The target is a NUDIX domain-containing protein from Alphaproteobacteria: MATRSRSTSTCAPWRAARSARKPRVNDYPNRPLIGVGVVVFKADRVLLIRRGKPPRQGQWALPGGRQRLGERVAEAARREVAEEAGIEIEVGALIDVVDSITRDATGAVEYHYTLVDLLAEWQAGEARAGHDAAAVAWADPADLAPYGLWQETERVIALALQRRNNR

The starting design is an 84-residue minibinder: SEEKEKLLKEMEDLLKRVRAAFAKIPEEYKEEARWNLWQVKQQVDSLKERHKNGEDVSIKNLKQMVSILKTMLEFFEAQAKASQ

Predicted complex (target, then binder):
């Protein structure tokens, strides 16, 4: 819900103001949203999942997703990994917090996500593709080229290795 | 290369169409759709910036992104139509 200035935030009368909505082409957010990414290690390998369903079908990525209301970031990490790969993890150190803010030509905030990337260690279970995944892999971080990872994903994995080696 | 420039242009055109389709998705689906669109937009912006800065952006990665954008476009258009 972009715009600010939604009529419901003012001192308008309780009966009338809530019925006066402006139509919008793009529904901009009215607050930051939180995403969680998880670099899960098993020995010297990292967990990747391949999206099996639209809208990002075919992409290899780290497990992760949006934080839910009432969820700590570590809880979101455990939930997403369990849902996508069917394993249990020990959530460890913070890798990075990324502010991702995009504005349109008028200066209004079009997207605002705070990304929390967490390091984790495999604890139990055999990794297998969950409901929304087509495949899983324990990837060698020295040989990621076959996965065609996005630049941000490669950056986070490199930071995770650095953090893990300093523990 | 000419192939890289064509793919970059196709990628940009597809992103514009995806954003237009996103605007028509029913409200109850927009939060999840926005999350996915933002992820793709961040990567599209990254590929464009790397190319602008003279980095060697792989044709394989560009083709992968075009494929993802086509799938996303079809999905968003279906969500918009199914709710009408």
């Amino acid at each position: 819900m972009a715009t600010r200035s939604r009529s419901t935030s003012t001192c308008a009368p309780w009966r009338a103001a809530r019925s006066a909505r402006k139509p919008r082409v793009n529904d901009y957010p009215n607050r930051p949203l939180i995403g969680v990414g998880v670099v899960v290690f098993k020995a010297d390998r990292v967990l990747l999942i391949r999206r099996g369903k639209p809208p990002r079908q075919g992409q290899w990525a780290l497990p992760g997703g949006r934080q839910r209301l009432g969820e700590r970031v570590a809880e979101a990490a455990r939930r997403e990994v369990a849902e996508e790969a069917g394993i249990e993890i020990e959530v460890g150190a913070l890798i990075d917090v990324v502010d991702s803010i995009t504005r349109d030509a008028t200066g209004a905030v079009e997207y605002h996500y705070t990304l929390v990337d967490l390091l984790a260690e495999w604890q139990a279970g055999e990794a297998r593709a969950g409901h929304d995944a087509a495949a899983v892999a324990w990837a060698d971080p020295a040989d990621l080229a076959p996965y065609g990872l996005w630049q941000e994903t490669e950056r986070v994995i490199a930071l995770a290795l650095q953090r893990r080696n300093n523990r | 290369s000419e192939e890289k420039e064509k793919l970059l242009k196709e990628m940009e055109d597809l992103l514009k169409r995806v954003r237009a389709a996103f605007a028509k998705i029913p409200e109850e689906y927009k939060e999840e759709a926005r999350w996915n669109l933002w992820q793709v937009k961040q990567q599209v912006d990254s590929l464009k910036e790397r190319h602008k800065n003279g980095e060697d952006v792989s044709i394989k990665n560009l083709k992968q992104m075009v494929s993802i954008l086509k799938t996303m476009l079809e999905f968003f258009e279906a969500q918009a139509k199914a709710s009408q």

The binder's second helix supplies most of the interface. Its Trp35 and Trp38 lie against target strand residues, including Tyr113, and its later turns reach target Trp150 and Gln151. The third helix covers a target loop containing Pro54 and Pro55. All structures and binding outcomes here are computed predictions, not measurements.

Each mutant is built on and compared with the baseline, the best design so far. Residues belong to the binder unless marked as the target's.

## Mutant 1: Thr71Ile

Thr71Ile, in helix 3, is predicted to bind better. Threonine rests on target Pro54, while isoleucine also reaches target Gln57, so a larger nonpolar side chain probably covers this loop more fully. Elsewhere, Phe22 meets target Asp27. This mutant becomes the baseline.

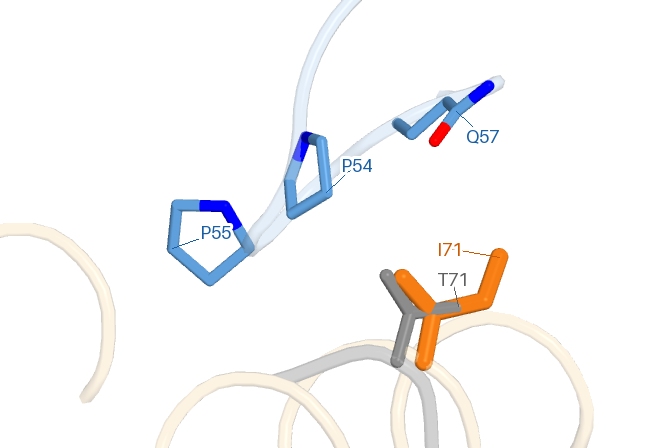
Thr71Ile is shown with the old side chain in gray, the new in orange, and target Pro54, Pro55 and Gln57 in blue. These views use one predicted model apiece and draw its polar contacts as dashes; the text goes by what most predictions agree on, which may be fewer bonds.

## Mutant 2: Phe75Leu

Phe75Leu, one turn further along, underperforms in silico. Phenylalanine lies against target Pro54 and Pro55, whereas leucine only grazes the latter. Flat rings stack well on proline, which may explain the difference. Phe75 stays.

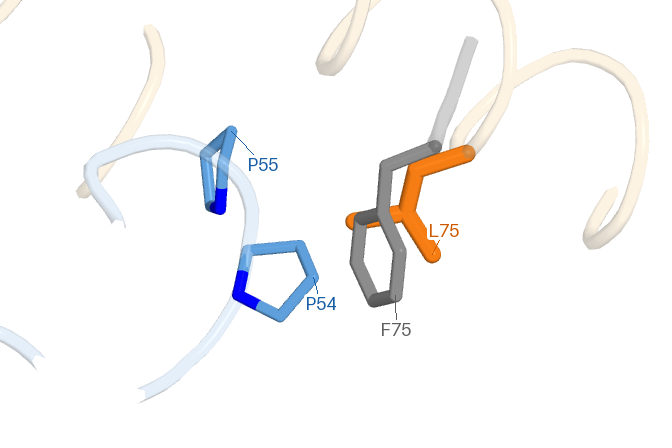
Phe75Leu is shown beside target Pro54 and Pro55.

## Mutant 3: Asn36Met

In helix 2, Asn36Met is predicted to be very damaging. Both side chains touch target Pro55, but methionine loses asparagine's hydrogen bond to target Arg56. The binder shifts, and Glu32 loses its salt bridge to target Arg66. Asn36, which may help position the helix, is retained.

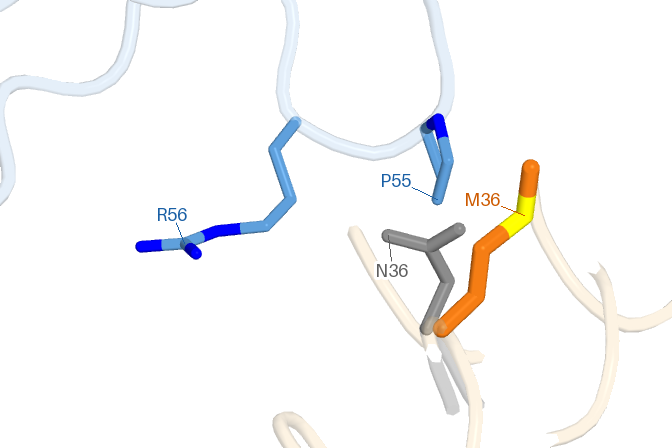
Asn36Met appears with target Pro55 and Arg56.

## Mutant 4: Met72Val

Met72Val, in helix 3, is predicted to bind far worse and is discarded. Valine still touches target Pro55, so the local contact does not explain the drop. Other contacts disappear, including that of Gln39 with target Arg56, hinting that a short, branched side chain seats the binder less well.

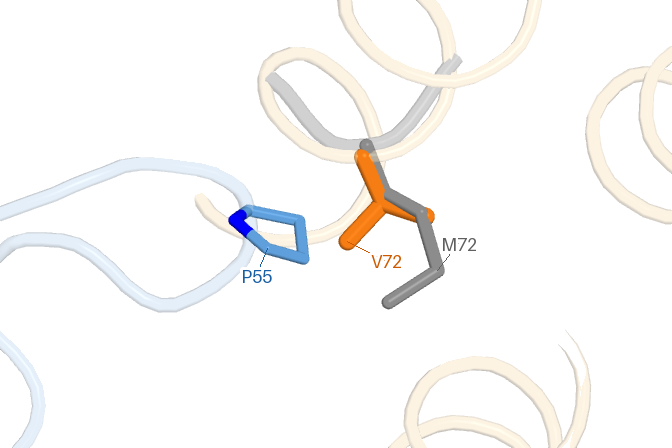
Met72Val is drawn near target Pro55, with the old binder laid onto the new pose.

## Mutant 5: Gln64Glu

Gln64Glu, also in helix 3, is predicted to be advantageous. Glutamine skims target Gly148, and glutamate instead skims target Arg50 and Pro146. Attraction to that arginine is plausible, although no salt bridge appears. Trp38 also gains contact with target Trp150, and Gln39 a backbone hydrogen bond with target Gln59. Glu64 joins the baseline.

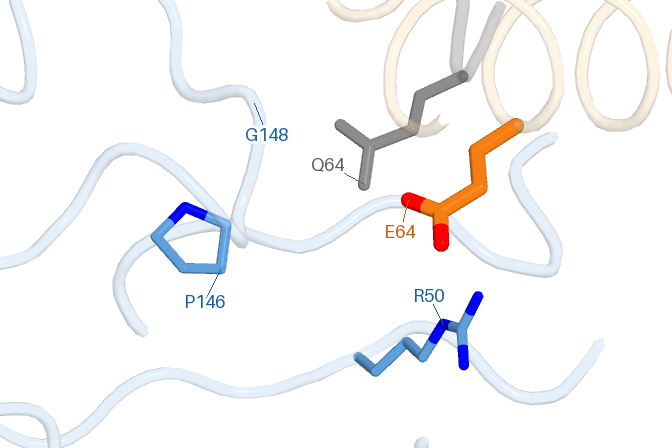
Gln64Glu is shown with target Arg50, Pro146 and Gly148.

## Mutant 6: Gln43Asn

Gln43Asn, in helix 2, is predicted to be tolerated, without benefit. Glutamine hydrogen-bonds to target Gln59 and the backbone of target Trp60 and Gly148. The shorter asparagine bonds to the backbone of target Gly148 and Trp150, apparently a comparable arrangement. The baseline keeps Gln43.

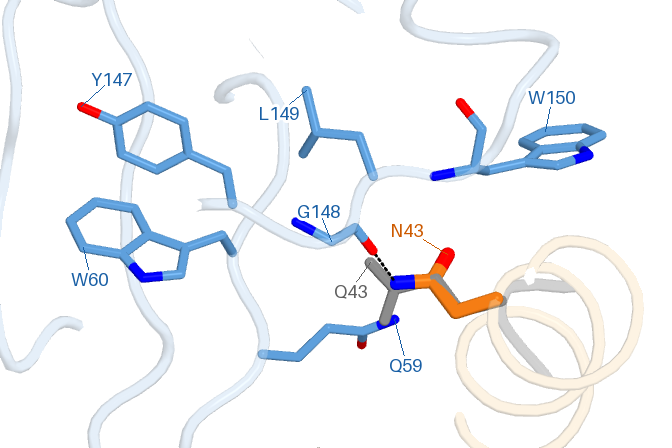
Gln43Asn appears among target residues including Gln59, Trp60, Gly148 and Trp150.

## Mutant 7: Glu32Asp and Glu49Leu

The helix 2 pair Glu32Asp and Glu49Leu roughly matches the baseline in silico. Aspartate preserves the salt bridge to target Arg66. Position 49, previously without a steady partner, now merely brushes target Gln151. Neither mutation is adopted here.

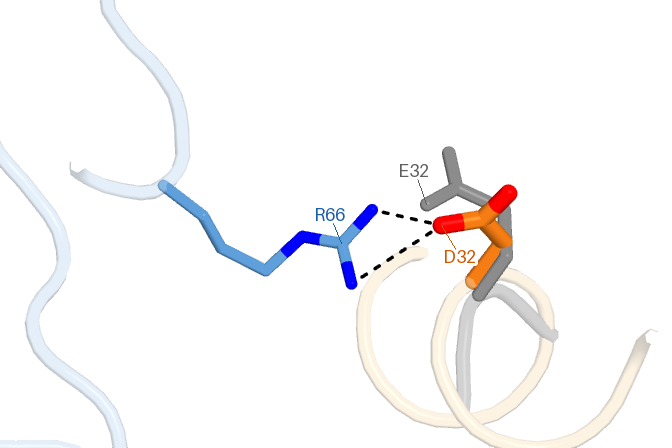
Glu32Asp is shown beside target Arg66.

## Mutant 8: Lys41Phe

Lys41Phe, midway along helix 2, is predicted to be very harmful. Phenylalanine keeps lysine's contact with target Tyr111 and adds target Thr102, but the binder moves and Asn36 loses its hydrogen bond to target Arg56. The rigid ring may fit only at the expense of interactions elsewhere. Lys41 stays.

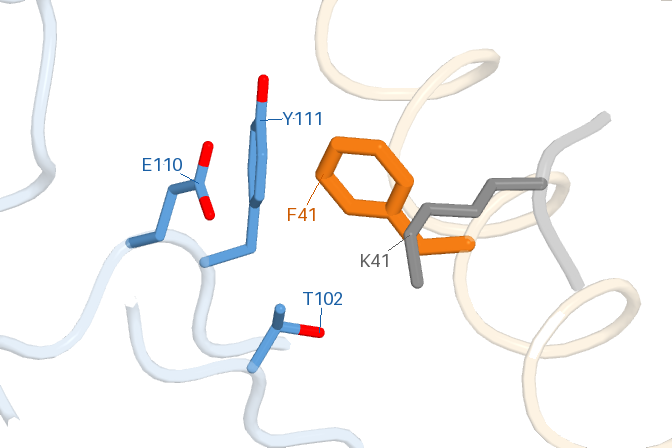
Lys41Phe is drawn with target Thr102, Glu110 and Tyr111.

## Mutant 9: Phe75Leu

Repeated on the baseline containing Glu64, Phe75Leu underperforms by a wide margin in silico. This time leucine touches target Pro54 and Pro55, as phenylalanine does. However, Phe76 leaves target Pro55, and binder Arg50 loses its bond to the backbone of target Leu149. Simply touching the prolines seems insufficient, and Phe75 remains.

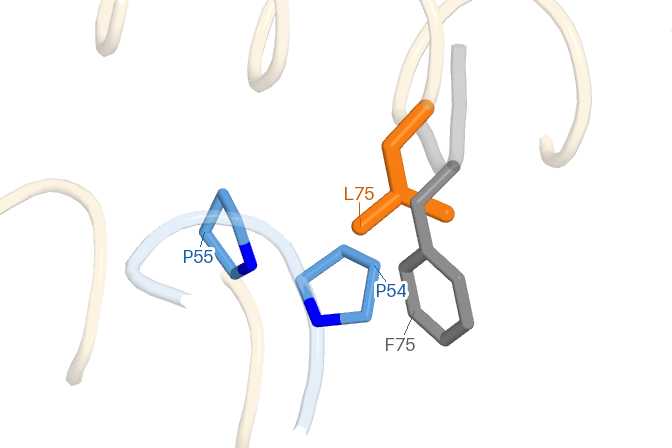
Phe75Leu appears next to target Pro54 and Pro55.

## Mutant 10: Glu27Ala and Arg50Ala

With Glu27Ala and Arg50Ala, at opposite ends of helix 2, the design is predicted to bind far worse. No reliable binding arrangement emerges, and both mutations are dropped. Glu27 sits near the like-charged target Asp27, while binder Arg50 forms a salt bridge with target Glu154 and contacts target Leu149 and Gln151. Losing the arginine is a plausible cause, but the pair cannot establish that.

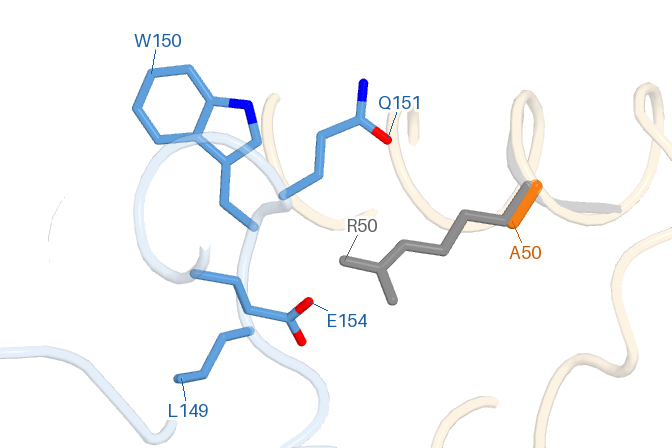
Arg50Ala is overlaid on the earlier design's pose, near target Leu149, Trp150, Gln151 and Glu154.

## Mutant 11: Gln39Arg

Gln39Arg, in helix 2, is predicted to be severely damaging. Glutamine lies against target Arg56 and hydrogen-bonds to it, so arginine would bring two positive charges together. Repulsion is only an inference, because the mutant cannot be placed on the target with confidence. Gln39 is kept.

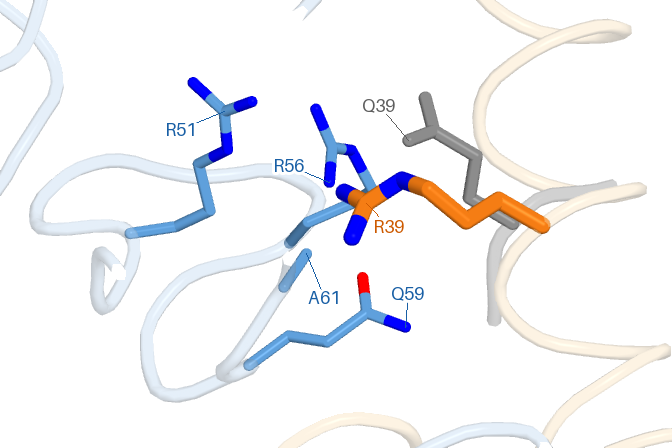
Gln39Arg is laid onto the earlier design's pose, with target Arg51, Arg56, Gln59 and Ala61.

## Mutant 12: Glu32Asp and Ser46Thr

Together, Glu32Asp and Ser46Thr in helix 2 outperform the baseline in silico. Asp32 maintains the salt bridge to target Arg66. Like serine, Thr46 touches target Trp150 and bonds to the backbone of target Gln151, but it also packs against the latter residue. Since Glu32Asp was part of a neutral pair earlier, threonine's extra methyl group may be what helps, though neither mutation is tested alone. Both are carried forward.

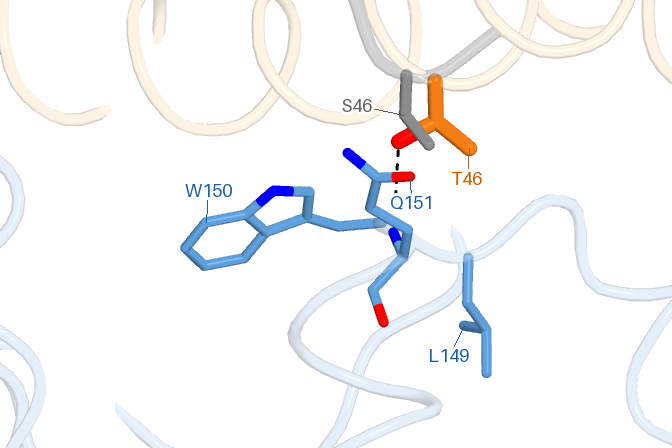
Ser46Thr is shown with target Leu149, Trp150 and Gln151.

## Mutant 13: Arg19Lys and Lys48Ile

Arg19Lys with Lys48Ile is predicted to be harmless but no improvement. Position 19, in helix 1, loses its salt bridge to target Glu110, while position 48, in helix 2, has no steady target partner before or after. The baseline is unchanged.

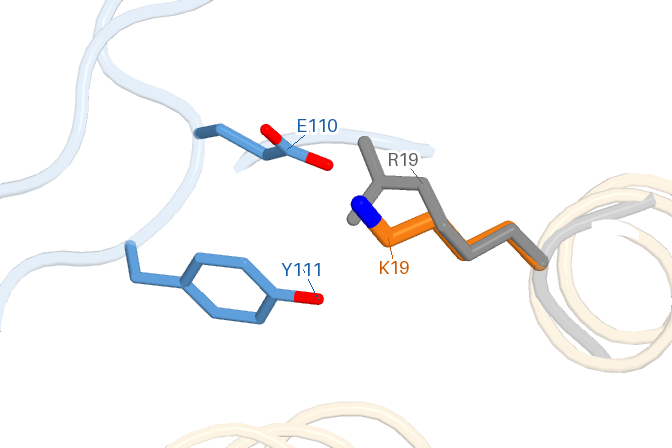
Arg19Lys is drawn with target Glu110 and Tyr111.

## Mutant 14: Val40His and Asn61Met

Combining Val40His in helix 2 with Asn61Met in helix 3 is predicted to be highly harmful. Position 40 trades packing against target Arg56 for a bond to the backbone of target Gln57. Position 61 trades its bond to the backbone of target Ala145 for a backbone hydrogen bond with target Gln59. Asn36 and Gln39 also lose interactions with target Arg56. That disruption may explain the result, but neither mutation can be singled out, and both are discarded.

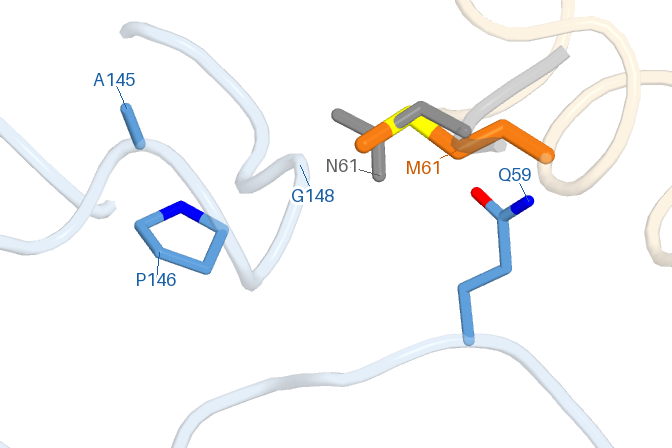
Asn61Met appears with target Gln59, Ala145, Pro146 and Gly148.

## Mutant 15: Arg19Lys

Alone, Arg19Lys is predicted to bind about as well as the baseline. The salt bridge to target Glu110 again disappears, suggesting that it contributes little, as is common for charge pairs exposed to water. The mutation is not adopted.

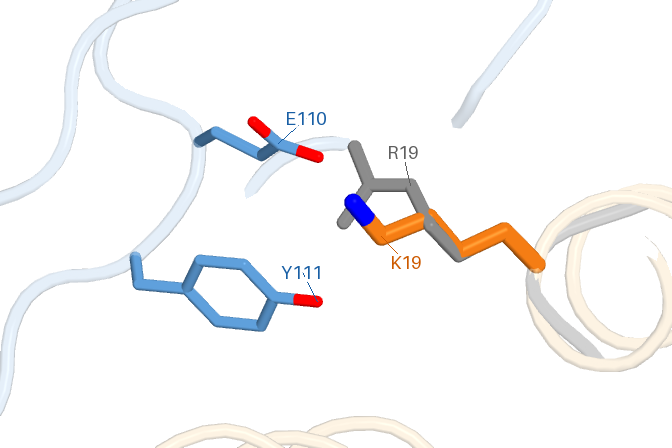
Arg19Lys is shown near target Glu110 and Tyr111.

## Mutant 16: Arg50Lys and Asn61Asp

Arg50Lys with Asn61Asp greatly underperforms in silico, leaving no dependable model of the complex. In the baseline, binder Arg50 pairs with target Glu154, and Asn61 bonds to the backbone of target Ala145. Lysine has less reach than arginine, and aspartate lacks asparagine's hydrogen-bond donor. Either or both could be responsible, and neither is kept.

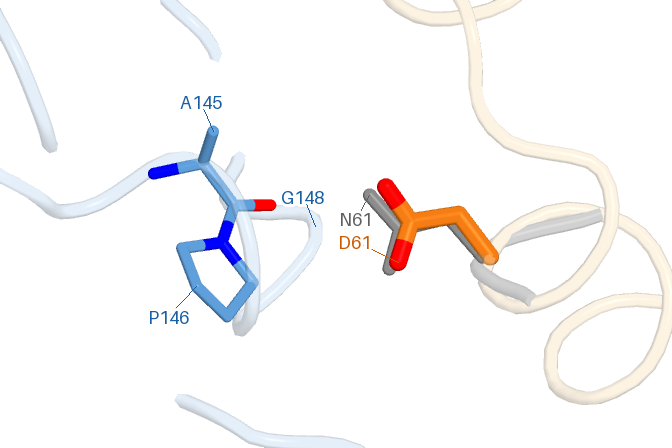
Asn61Asp is overlaid on the earlier design's pose, beside target Ala145, Pro146 and Gly148.

## Mutant 17: Phe75His

Phe75His is predicted to be tolerated, about level with the baseline. Histidine keeps the contacts with target Pro54 and Pro55. Set against the leucine results, this suggests that a flat ring matters more here than hydrophobicity. Phe75 stays.

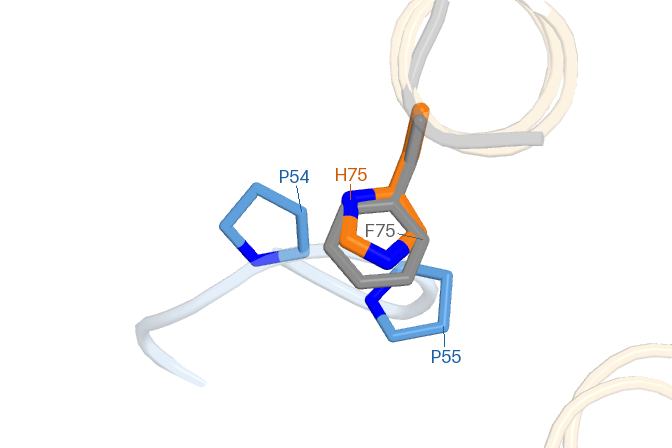
Phe75His is drawn beside target Pro54 and Pro55.

## What the target asks of a binder

The best design is mutant 12, which carries Glu32Asp, Ser46Thr, Gln64Glu and Thr71Ile. It is predicted to bind far better than the start, with a confidently modelled interface.

Its sequence is: SEEKEKLLKEMEDLLKRVRAAFAKIPEEYKEDARWNLWQVKQQVDTLKERHKNGEDVSIKNLKEMVSILKIMLEFFEAQAKASQ

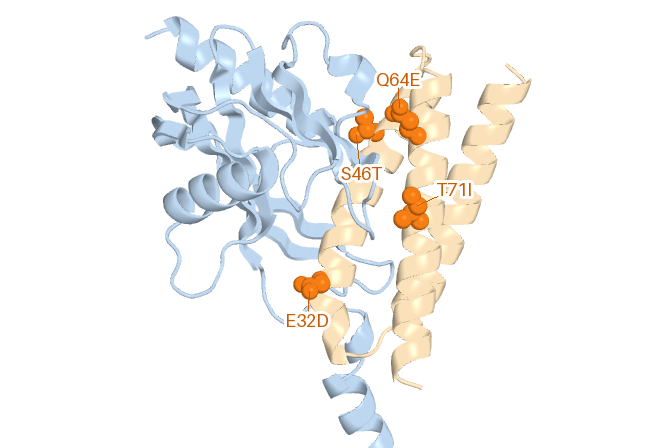
The final complex shows the target in pale blue and the binder in pale orange, with side chains that differ from the start as orange spheres.

The predicted interface centres on helix 2, where Trp35 and Trp38 lie against the target's strands, although neither is tested by mutation. Around them, the predictions favor neutral amides at 36 and 39 facing target Arg56, and accept either acid at 32 and either amide at 43. They also favor Thr46 beside target Trp150 and Gln151, Arg50 opposite target Glu154, and keeping Val40 and Asn61, all on the evidence of paired mutations only.

On helix 3, the predictions favor glutamate at 64 near target Arg50. Over the target's proline loop, they favor isoleucine at 71, methionine at 72 and an aromatic ring at 75. They disfavor methionine at 36, arginine at 39, phenylalanine at 41, valine at 72 and leucine at 75, even where the replacement still touches the target.